Side-chain substitutions in a minibinder against an IDEAL domain-containing protein

The target is an IDEAL domain-containing protein from Bacillales: MNHDENERLLDWWKTMEEAKPVVRRLMSLMTELRLHPESSHSTGMILLYRAASEVSYGYAGVRGCIRRAFTNEYGEPLRVNMVRCHSFVHKFSADTKVLLKHVKANTAGPHAQQIIIKLEEVLMENDRFLIEIEEKAQAFFGKNTFMALNENIKQEE

The starting design is an 89-residue minibinder: SRKELIEMLKTKNITEEQFEKFKKALEKLLKEKGASDGDIKKIVKAIREVRKSNKSQDEKFDVIDEVFEDLIGDPPSDPDTFMNVEILI

A model of the two together, with the target as the first chain:
Amino acid sequence: MNHDENERLLDWWKTMEEAKPVVRRLMSLMTELRLHPESSHSTGMILLYRAASEVSYGYAGVRGCIRRAFTNEYGEPLRVNMVRCHSFVHKFSADTKVLLKHVKANTAGPHAQQIIIKLEEVLMENDRFLIEIEEKAQAFFGKNTFMALNENIKQEE
Amino acid sequence: SRKELIEMLKTKNITEEQFEKFKKALEKLLKEKGASDGDIKKIVKAIREVRKSNKSQDEKFDVIDEVFEDLIGDPPSDPDTFMNVEILI
Repeated sequence: MNHDENERLLDWWKTMEEAKPVVRRLMSLMTELRLHPESSHSTGMILLYRAASEVSYGYAGVRGCIRRAFTNEYGEPLRVNMVRCHSFVHKFSADTKVLLKHVKANTAGPHAQQIIIKLEEVLMENDRFLIEIEEKAQAFFGKNTFMALNENIKQEE
Repeated sequence: SRKELIEMLKTKNITEEQFEKFKKALEKLLKEKGASDGDIKKIVKAIREVRKSNKSQDEKFDVIDEVFEDLIGDPPSDPDTFMNVEILI
């Protein structure tokens, strides 16, 4: 990688590192909700918990790919995987929001509802990171390359 | 999904007996992921070290995430592994 590419990759990395506390808070609150006596063991709750875990996996995947790119493993397979993990962060963040609305509507207990409200706040913070990481990913790949890689991944679905 | 587990997550005040129980649960999860006995030992050692420290919860996670990434390839991202790490640190 040249100096400009390395600088943009480092900028993307720093944003991924800044997102860690938000992802940890998401996982912690999701665990608290799942275990709460007021929470149901519904299909909706199971799917919500899985979607949140996929957000965590997506963030970790992007960070792992960036780390590999810094160690001279950079090439087409890694570029494809970077964009794939990036798309998982966005996809499962959206899924988590939809599923949380469903769980919120089907949860009566006031203490579980307080946890759900905190989860909504964490997802709003995550939305701000989604905007920023999208910009950093586009800056690193270049817009045309980024869009082409994303289109290929969508067709594989 | 018991009151006791929620209390442990909230207070972080667990007995030595409880620590060993959650440690064994974590070791089982790591073995299922294919971690070697040596790598599992290193992870548990790092957990004991951060637990004794006065680091913030995020600082403790930063240390443990890095250890997991170096030895396993991924931070503790699945719910069961994350929960056990959270209780133990």

The site on the target is mostly helical. It includes a basic group (Lys20, Arg24, Arg63 and Arg67), a helical face running from Met27 to Leu35 with a loop beyond it, and a stretch bearing Tyr49, Ser53, Ser56 and Tyr57. The binder meets it with helices 1, 4 and 5 and the loop before helix 5. All structures and outcomes described here are computed, and none has been measured. Each design carries substitutions in the binder and is compared with the running best, initially the starting design.

The first design is Pro79Phe, in helix 5, where the proline rests against target Tyr49 and Ser53. Predicted affinity falls. No reliable binding pose emerges, so the contacts cannot say why the exchange is unfavorable in this sequence.

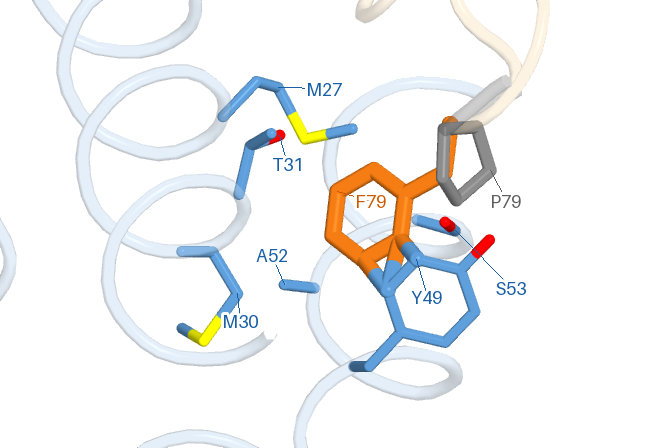
Pro79Phe, with the old side chain in gray, the new one in orange, and target residues including Met27, Tyr49 and Ser53 in blue. Only one of the repeated predictions is pictured each time, with dashes for its possible hydrogen bonds; the text follows the consensus of the predictions, so the two can differ.

Ser1Thr alters the binder's first residue, which has no lasting contact with the target. Predicted affinity is essentially unchanged, and serine stays. Threonine makes no steady contact either, which probably explains the indifference.

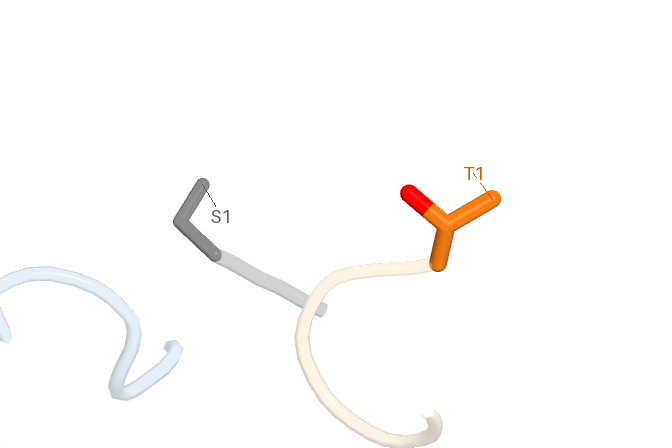
Ser1Thr, with the old binder laid onto the new pose and no target residue near enough to draw.

In helix 4, Asp58Trp replaces an aspartate that lies against target Pro21 and forms a salt bridge with Arg24. Predicted affinity falls sharply. The binder can no longer be placed with confidence, plausibly because a bulky neutral ring both removes the charge pairing and crowds the target helix.

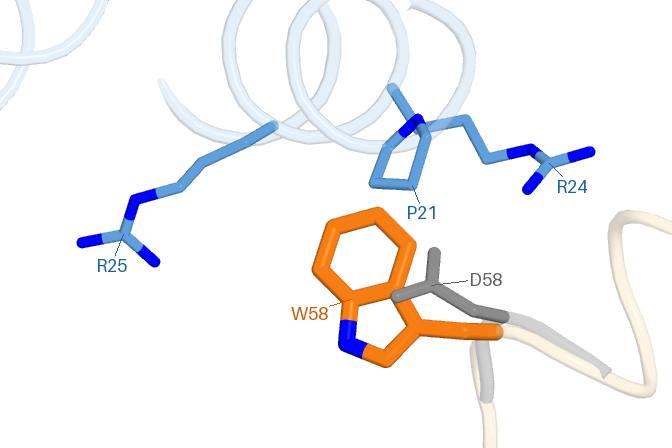
Asp58Trp laid onto the earlier design's pose, beside target Pro21, Arg24 and Arg25.

Ile6Leu changes a helix 1 residue that touches target Leu35 and His36. There is a large rise in predicted affinity, and this design becomes the running best. Leucine keeps both contacts and adds target Glu32. Farther away, the backbone of binder Ser77 gains a hydrogen bond to target Ser56, and binder Pro79 reaches target Met27. Leucine branches one carbon farther from the backbone than isoleucine and suits helices better, so it may seat the whole binder more snugly.

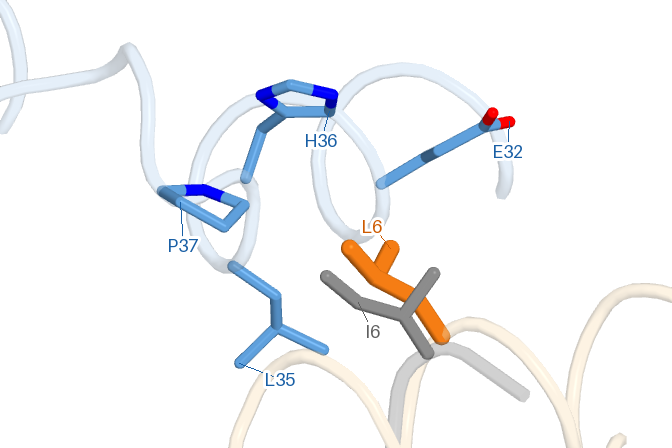
Ile6Leu beside target Glu32, Leu35, His36 and Pro37.

The next design combines Arg2Glu and Phe61Trp. In the running best, Arg2 lies against target Leu35 and hydrogen-bonds to the backbone of Arg34, Leu35 and His36, while Phe61, in helix 4, leans on target Arg24. Predicted affinity falls steeply. Glu2 still touches Leu35 but trades the backbone bonds for a salt bridge with Arg34, and Trp61 stays on Arg24. Binder Asp58 and Pro79 lose target Pro21 and Met27, respectively. The missing hydrogen bonds are a plausible cause, although this design cannot separate the two substitutions.

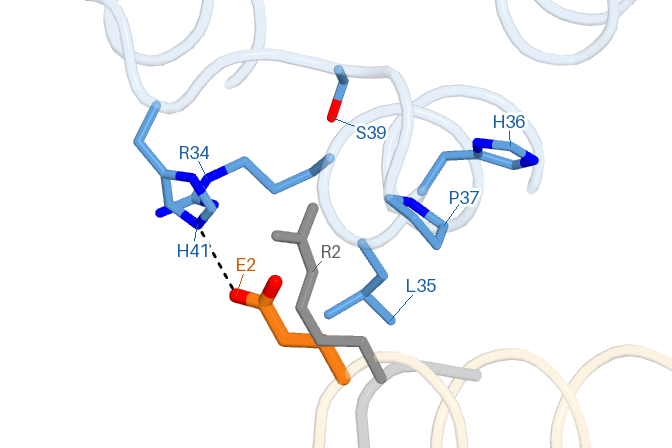
Arg2Glu near target Arg34, Leu35, His36 and Pro37.

Arg2Leu, made alone, replaces the same arginine at the target backbone of Arg34 to His36. The fall in predicted affinity is large, and the model settles on no dependable pose. Arginine can donate hydrogen bonds to the carbonyls exposed where a helix ends. Neither leucine nor glutamate has a side chain that can, which may account for both results.

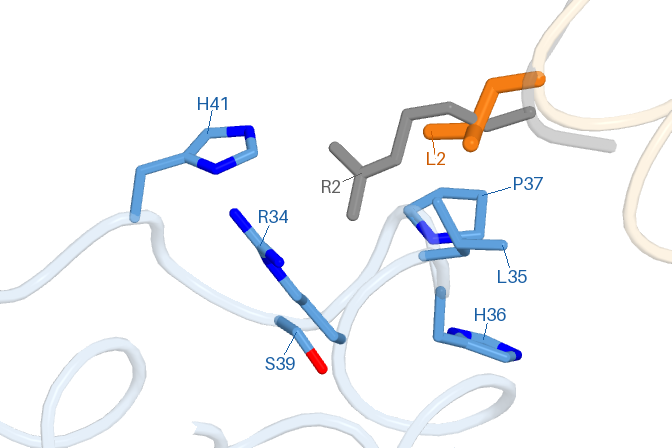
Arg2Leu near target Arg34, Leu35, His36 and Pro37.

Leu5Ile and Glu86Trp come together. Leu5, in helix 1, contacts target Leu35, and Glu86, in helix 5, hydrogen-bonds to target Ser28. Predicted affinity stays about level, and neither substitution is kept. The binder adopts a different pose, with Ile5 on target Ile46 and Trp86 against target Met27, Tyr49 and Ser53, hydrogen-bonded to Ser56. The new contacts may roughly compensate for the old ones.

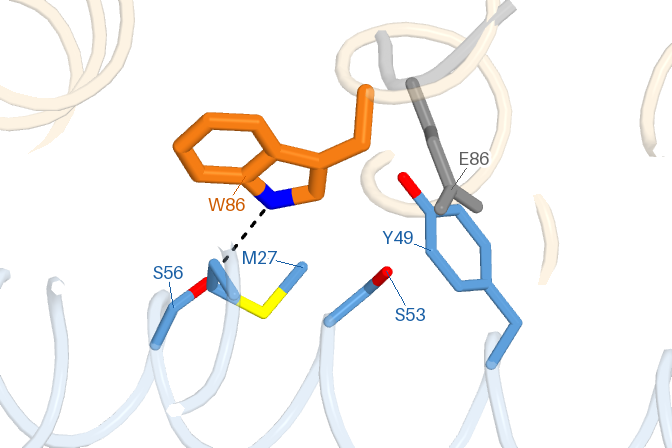
Glu86Trp among target Met27, Tyr49, Ser53 and Ser56, with the old binder laid onto the new pose.

Leu6Thr replaces the leucine that meets target Glu32, Leu35 and His36. Predicted affinity falls. Threonine only grazes Glu32 and Leu35, and is probably too short and polar to cover this patch.

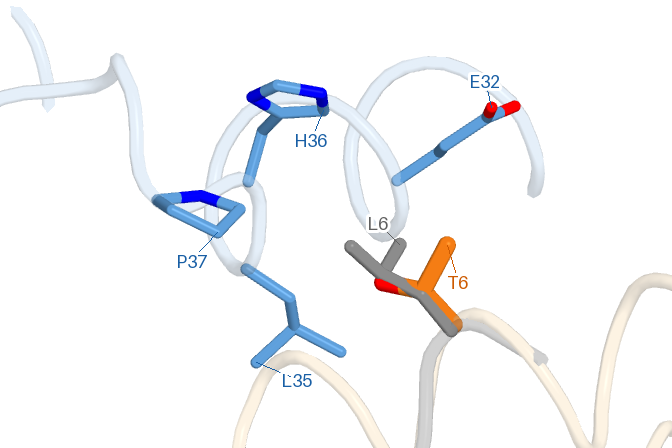
Leu6Thr beside target Glu32, Leu35, His36 and Pro37.

Leu6Lys exchanges the same leucine, with the same target partners, for a long, charged side chain. Here predicted affinity falls a long way, and the pose becomes uncertain. Although lysine could in principle pair with target Glu32, the four residues compared here suggest that a hydrophobic side chain of leucine's shape matters more.

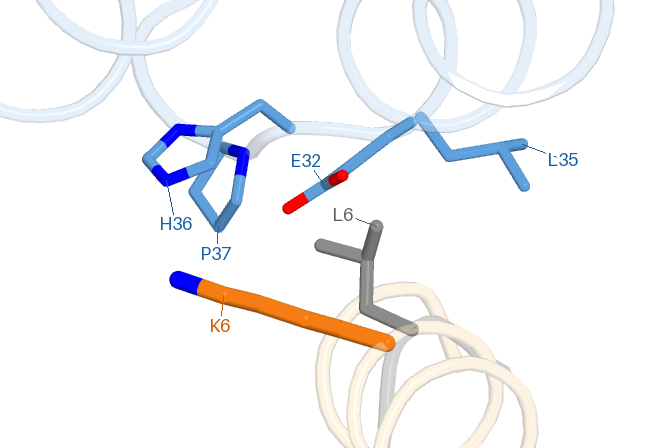
Leu6Lys beside target Glu32, Leu35, His36 and Pro37.

Asp62Tyr and Glu69Tyr jointly alter helix 4, where Asp62 forms a salt bridge with target Arg24, and Glu69 with target Arg63 and Arg67. Predicted affinity falls heavily, and no convincing complex is modelled. Removing two negative charges opposite a basic surface is the likely reason, though the share of each is unknown.

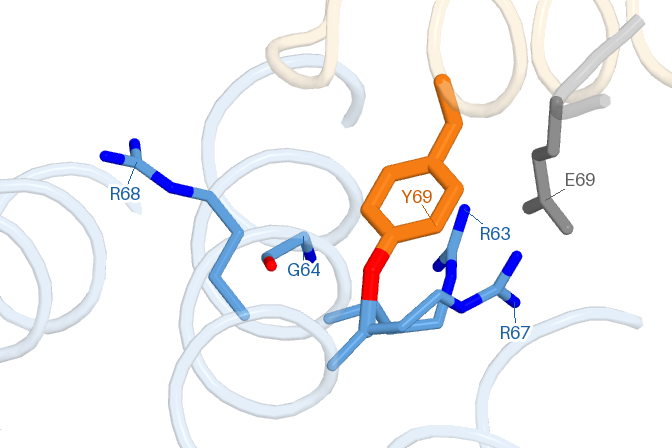
Glu69Tyr near target Arg63, Gly64, Arg67 and Arg68.

Asp78Arg reverses the charge of a binder loop residue that sits against target Tyr57. The result is a fall in predicted affinity. Arg78 merely brushes Tyr57, and the pose shifts. Binder Leu9, Asp62 and Glu69 pick up target Thr31, Lys20 and Ala60, respectively, while binder Asp58, Ser77 and Pro79 lose their contacts with target Pro21, Ser56 and Met27. The shifted arrangement appears to give up more than it gains.

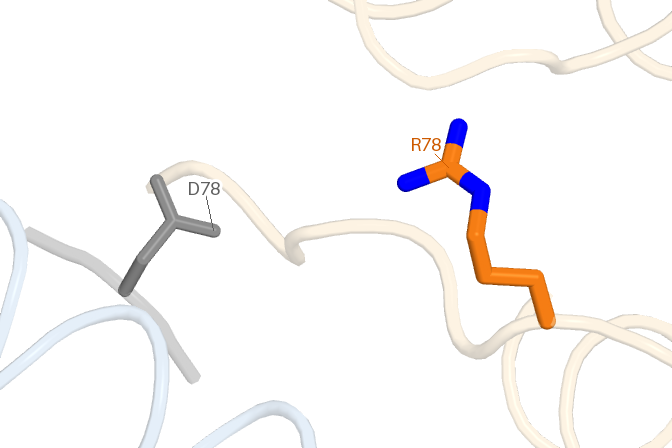
Asp78Arg, with the old binder laid onto the new pose and no target residue near enough to draw.

In helix 5, Phe82Gln replaces a ring that lies across target Arg24 and Met27. Predicted affinity falls sharply. Glutamine hydrogen-bonds to the Arg24 backbone instead, and binder Asp58 loses target Pro21. Further hydrogen bonds join binder Arg2 to the backbone of target Ser39, and the backbone of binder Gly73 to target Arg67. These polar gains apparently cannot replace the nonpolar packing of the ring.

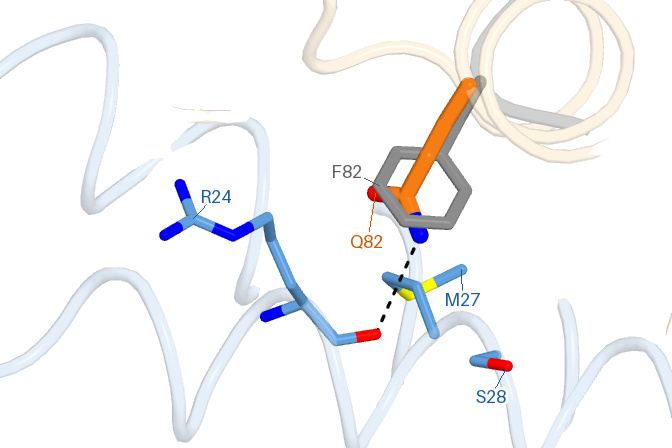
Phe82Gln beside target Arg24, Met27 and Ser28.

Another design pairs Asp74Ala with Pro79Phe. Asp74, in the loop, has no steady partner, and Pro79 now touches target Met27, Tyr49 and Ser53. Predicted affinity rises, and both substitutions enter the running best. Ala74 settles against target Tyr57, and Phe79 against target Thr31 and Tyr49. The backbone hydrogen bond of binder Ser77 moves from target Ser56 to Ser53, and its side chain takes up Ser56. Since Pro79Phe alone lowers predicted affinity in the starting design, its effect may depend on Ala74, Leu6 or both, or Ala74 may supply the gain itself. Neither substitution can be credited separately.

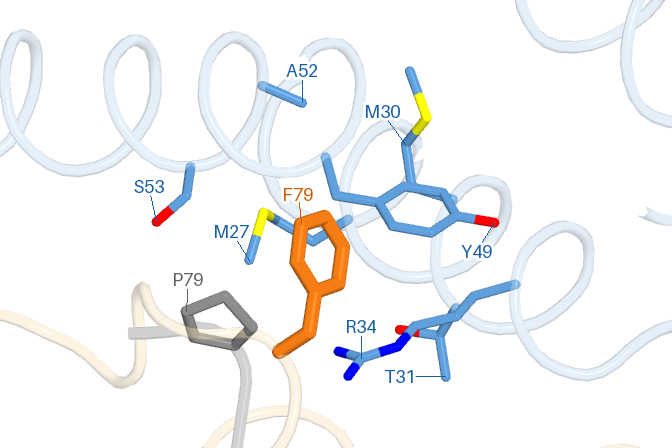
Pro79Phe among target Met27, Thr31, Arg34, Tyr49 and Ser53.

Phe61Trp is now made alone, enlarging the ring that leans on target Arg24. It brings a rise in predicted affinity and is carried forward. Tryptophan keeps the same partner, while binder Asp58 loses its salbridge to Arg24 and binder Met83 leaves target Thr31. These contacts do not explain the gain, though a broader ring may stack better on arginine. The result also points to Arg2Glu as the liability in the earlier pair, with the caution that the backgrounds differ.

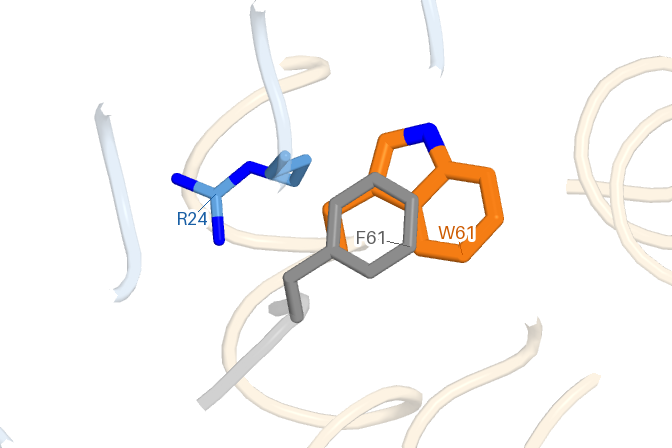
Phe61Trp beside target Arg24.

Lys10Leu replaces a helix 1 lysine that has only slight contact with target Glu32. Predicted affinity falls steeply, leaving no trustworthy pose. So light a contact hardly explains the size of the effect, although longer-range attraction to Glu32 may contribute.

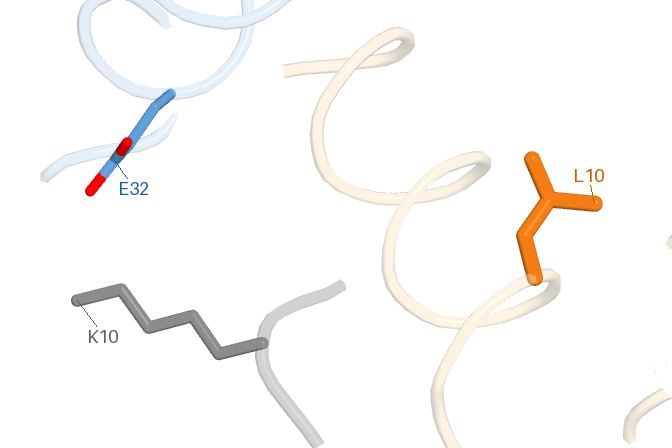
Lys10Leu laid onto the earlier design's pose, near target Glu32.

The best design overall carries Ile6Leu, Phe61Trp, Asp74Ala and Pro79Phe. Its interface is modelled with confidence, and its predicted affinity is far above that of the starting design. Its sequence is: SRKELLEMLKTKNITEEQFEKFKKALEKLLKEKGASDGDIKKIVKAIREVRKSNKSQDEKWDVIDEVFEDLIGAPPSDFDTFMNVEILI

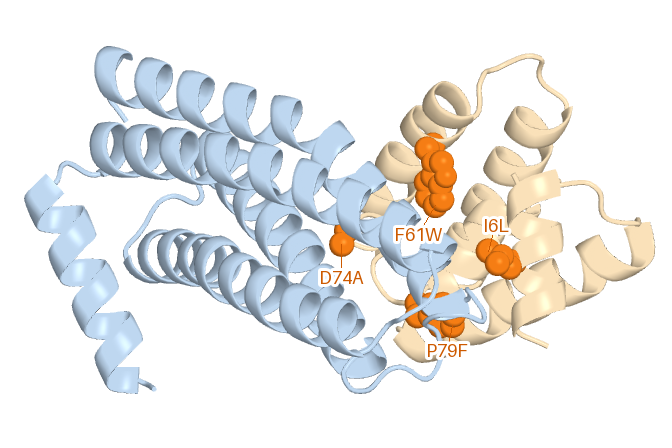
The whole final complex, with the target in pale blue, the binder in pale orange, and side chains that differ from the start as orange spheres.

Against this target, the predictions favor a binder that presents acids to the basic surface and nonpolar side chains to the face from Met27 to Leu35. On binder helix 4, Asp62 and Asp65 pair with target Arg24, which the aromatic Trp61 also covers, and Glu69 pairs with target Lys20, Arg63 and Arg67. On helix 1, Arg2, Leu5 and Leu6 gather around target Leu35, with arginine preferred at position 2 and leucine at position 6. On helix 5, Phe79, Phe82 and Met83 supply hydrophobic bulk against target Met27, Thr31, Leu35 and Tyr49, while Glu86 hydrogen-bonds to target Ser28. In the loop, the small, polar Ser77 bonds to target Ser53 and Ser56, and Ala74 meets target Tyr57. Phe79 is supported only in the company of Ala74 and Leu6.

The predictions disfavor exchanging the acids of helix 4 for aromatic rings, putting polar or charged side chains at binder positions 6 and 82, and placing arginine at position 78. They also disfavor leucine in place of Arg2 or Lys10, even though the lysine scarcely reaches the target.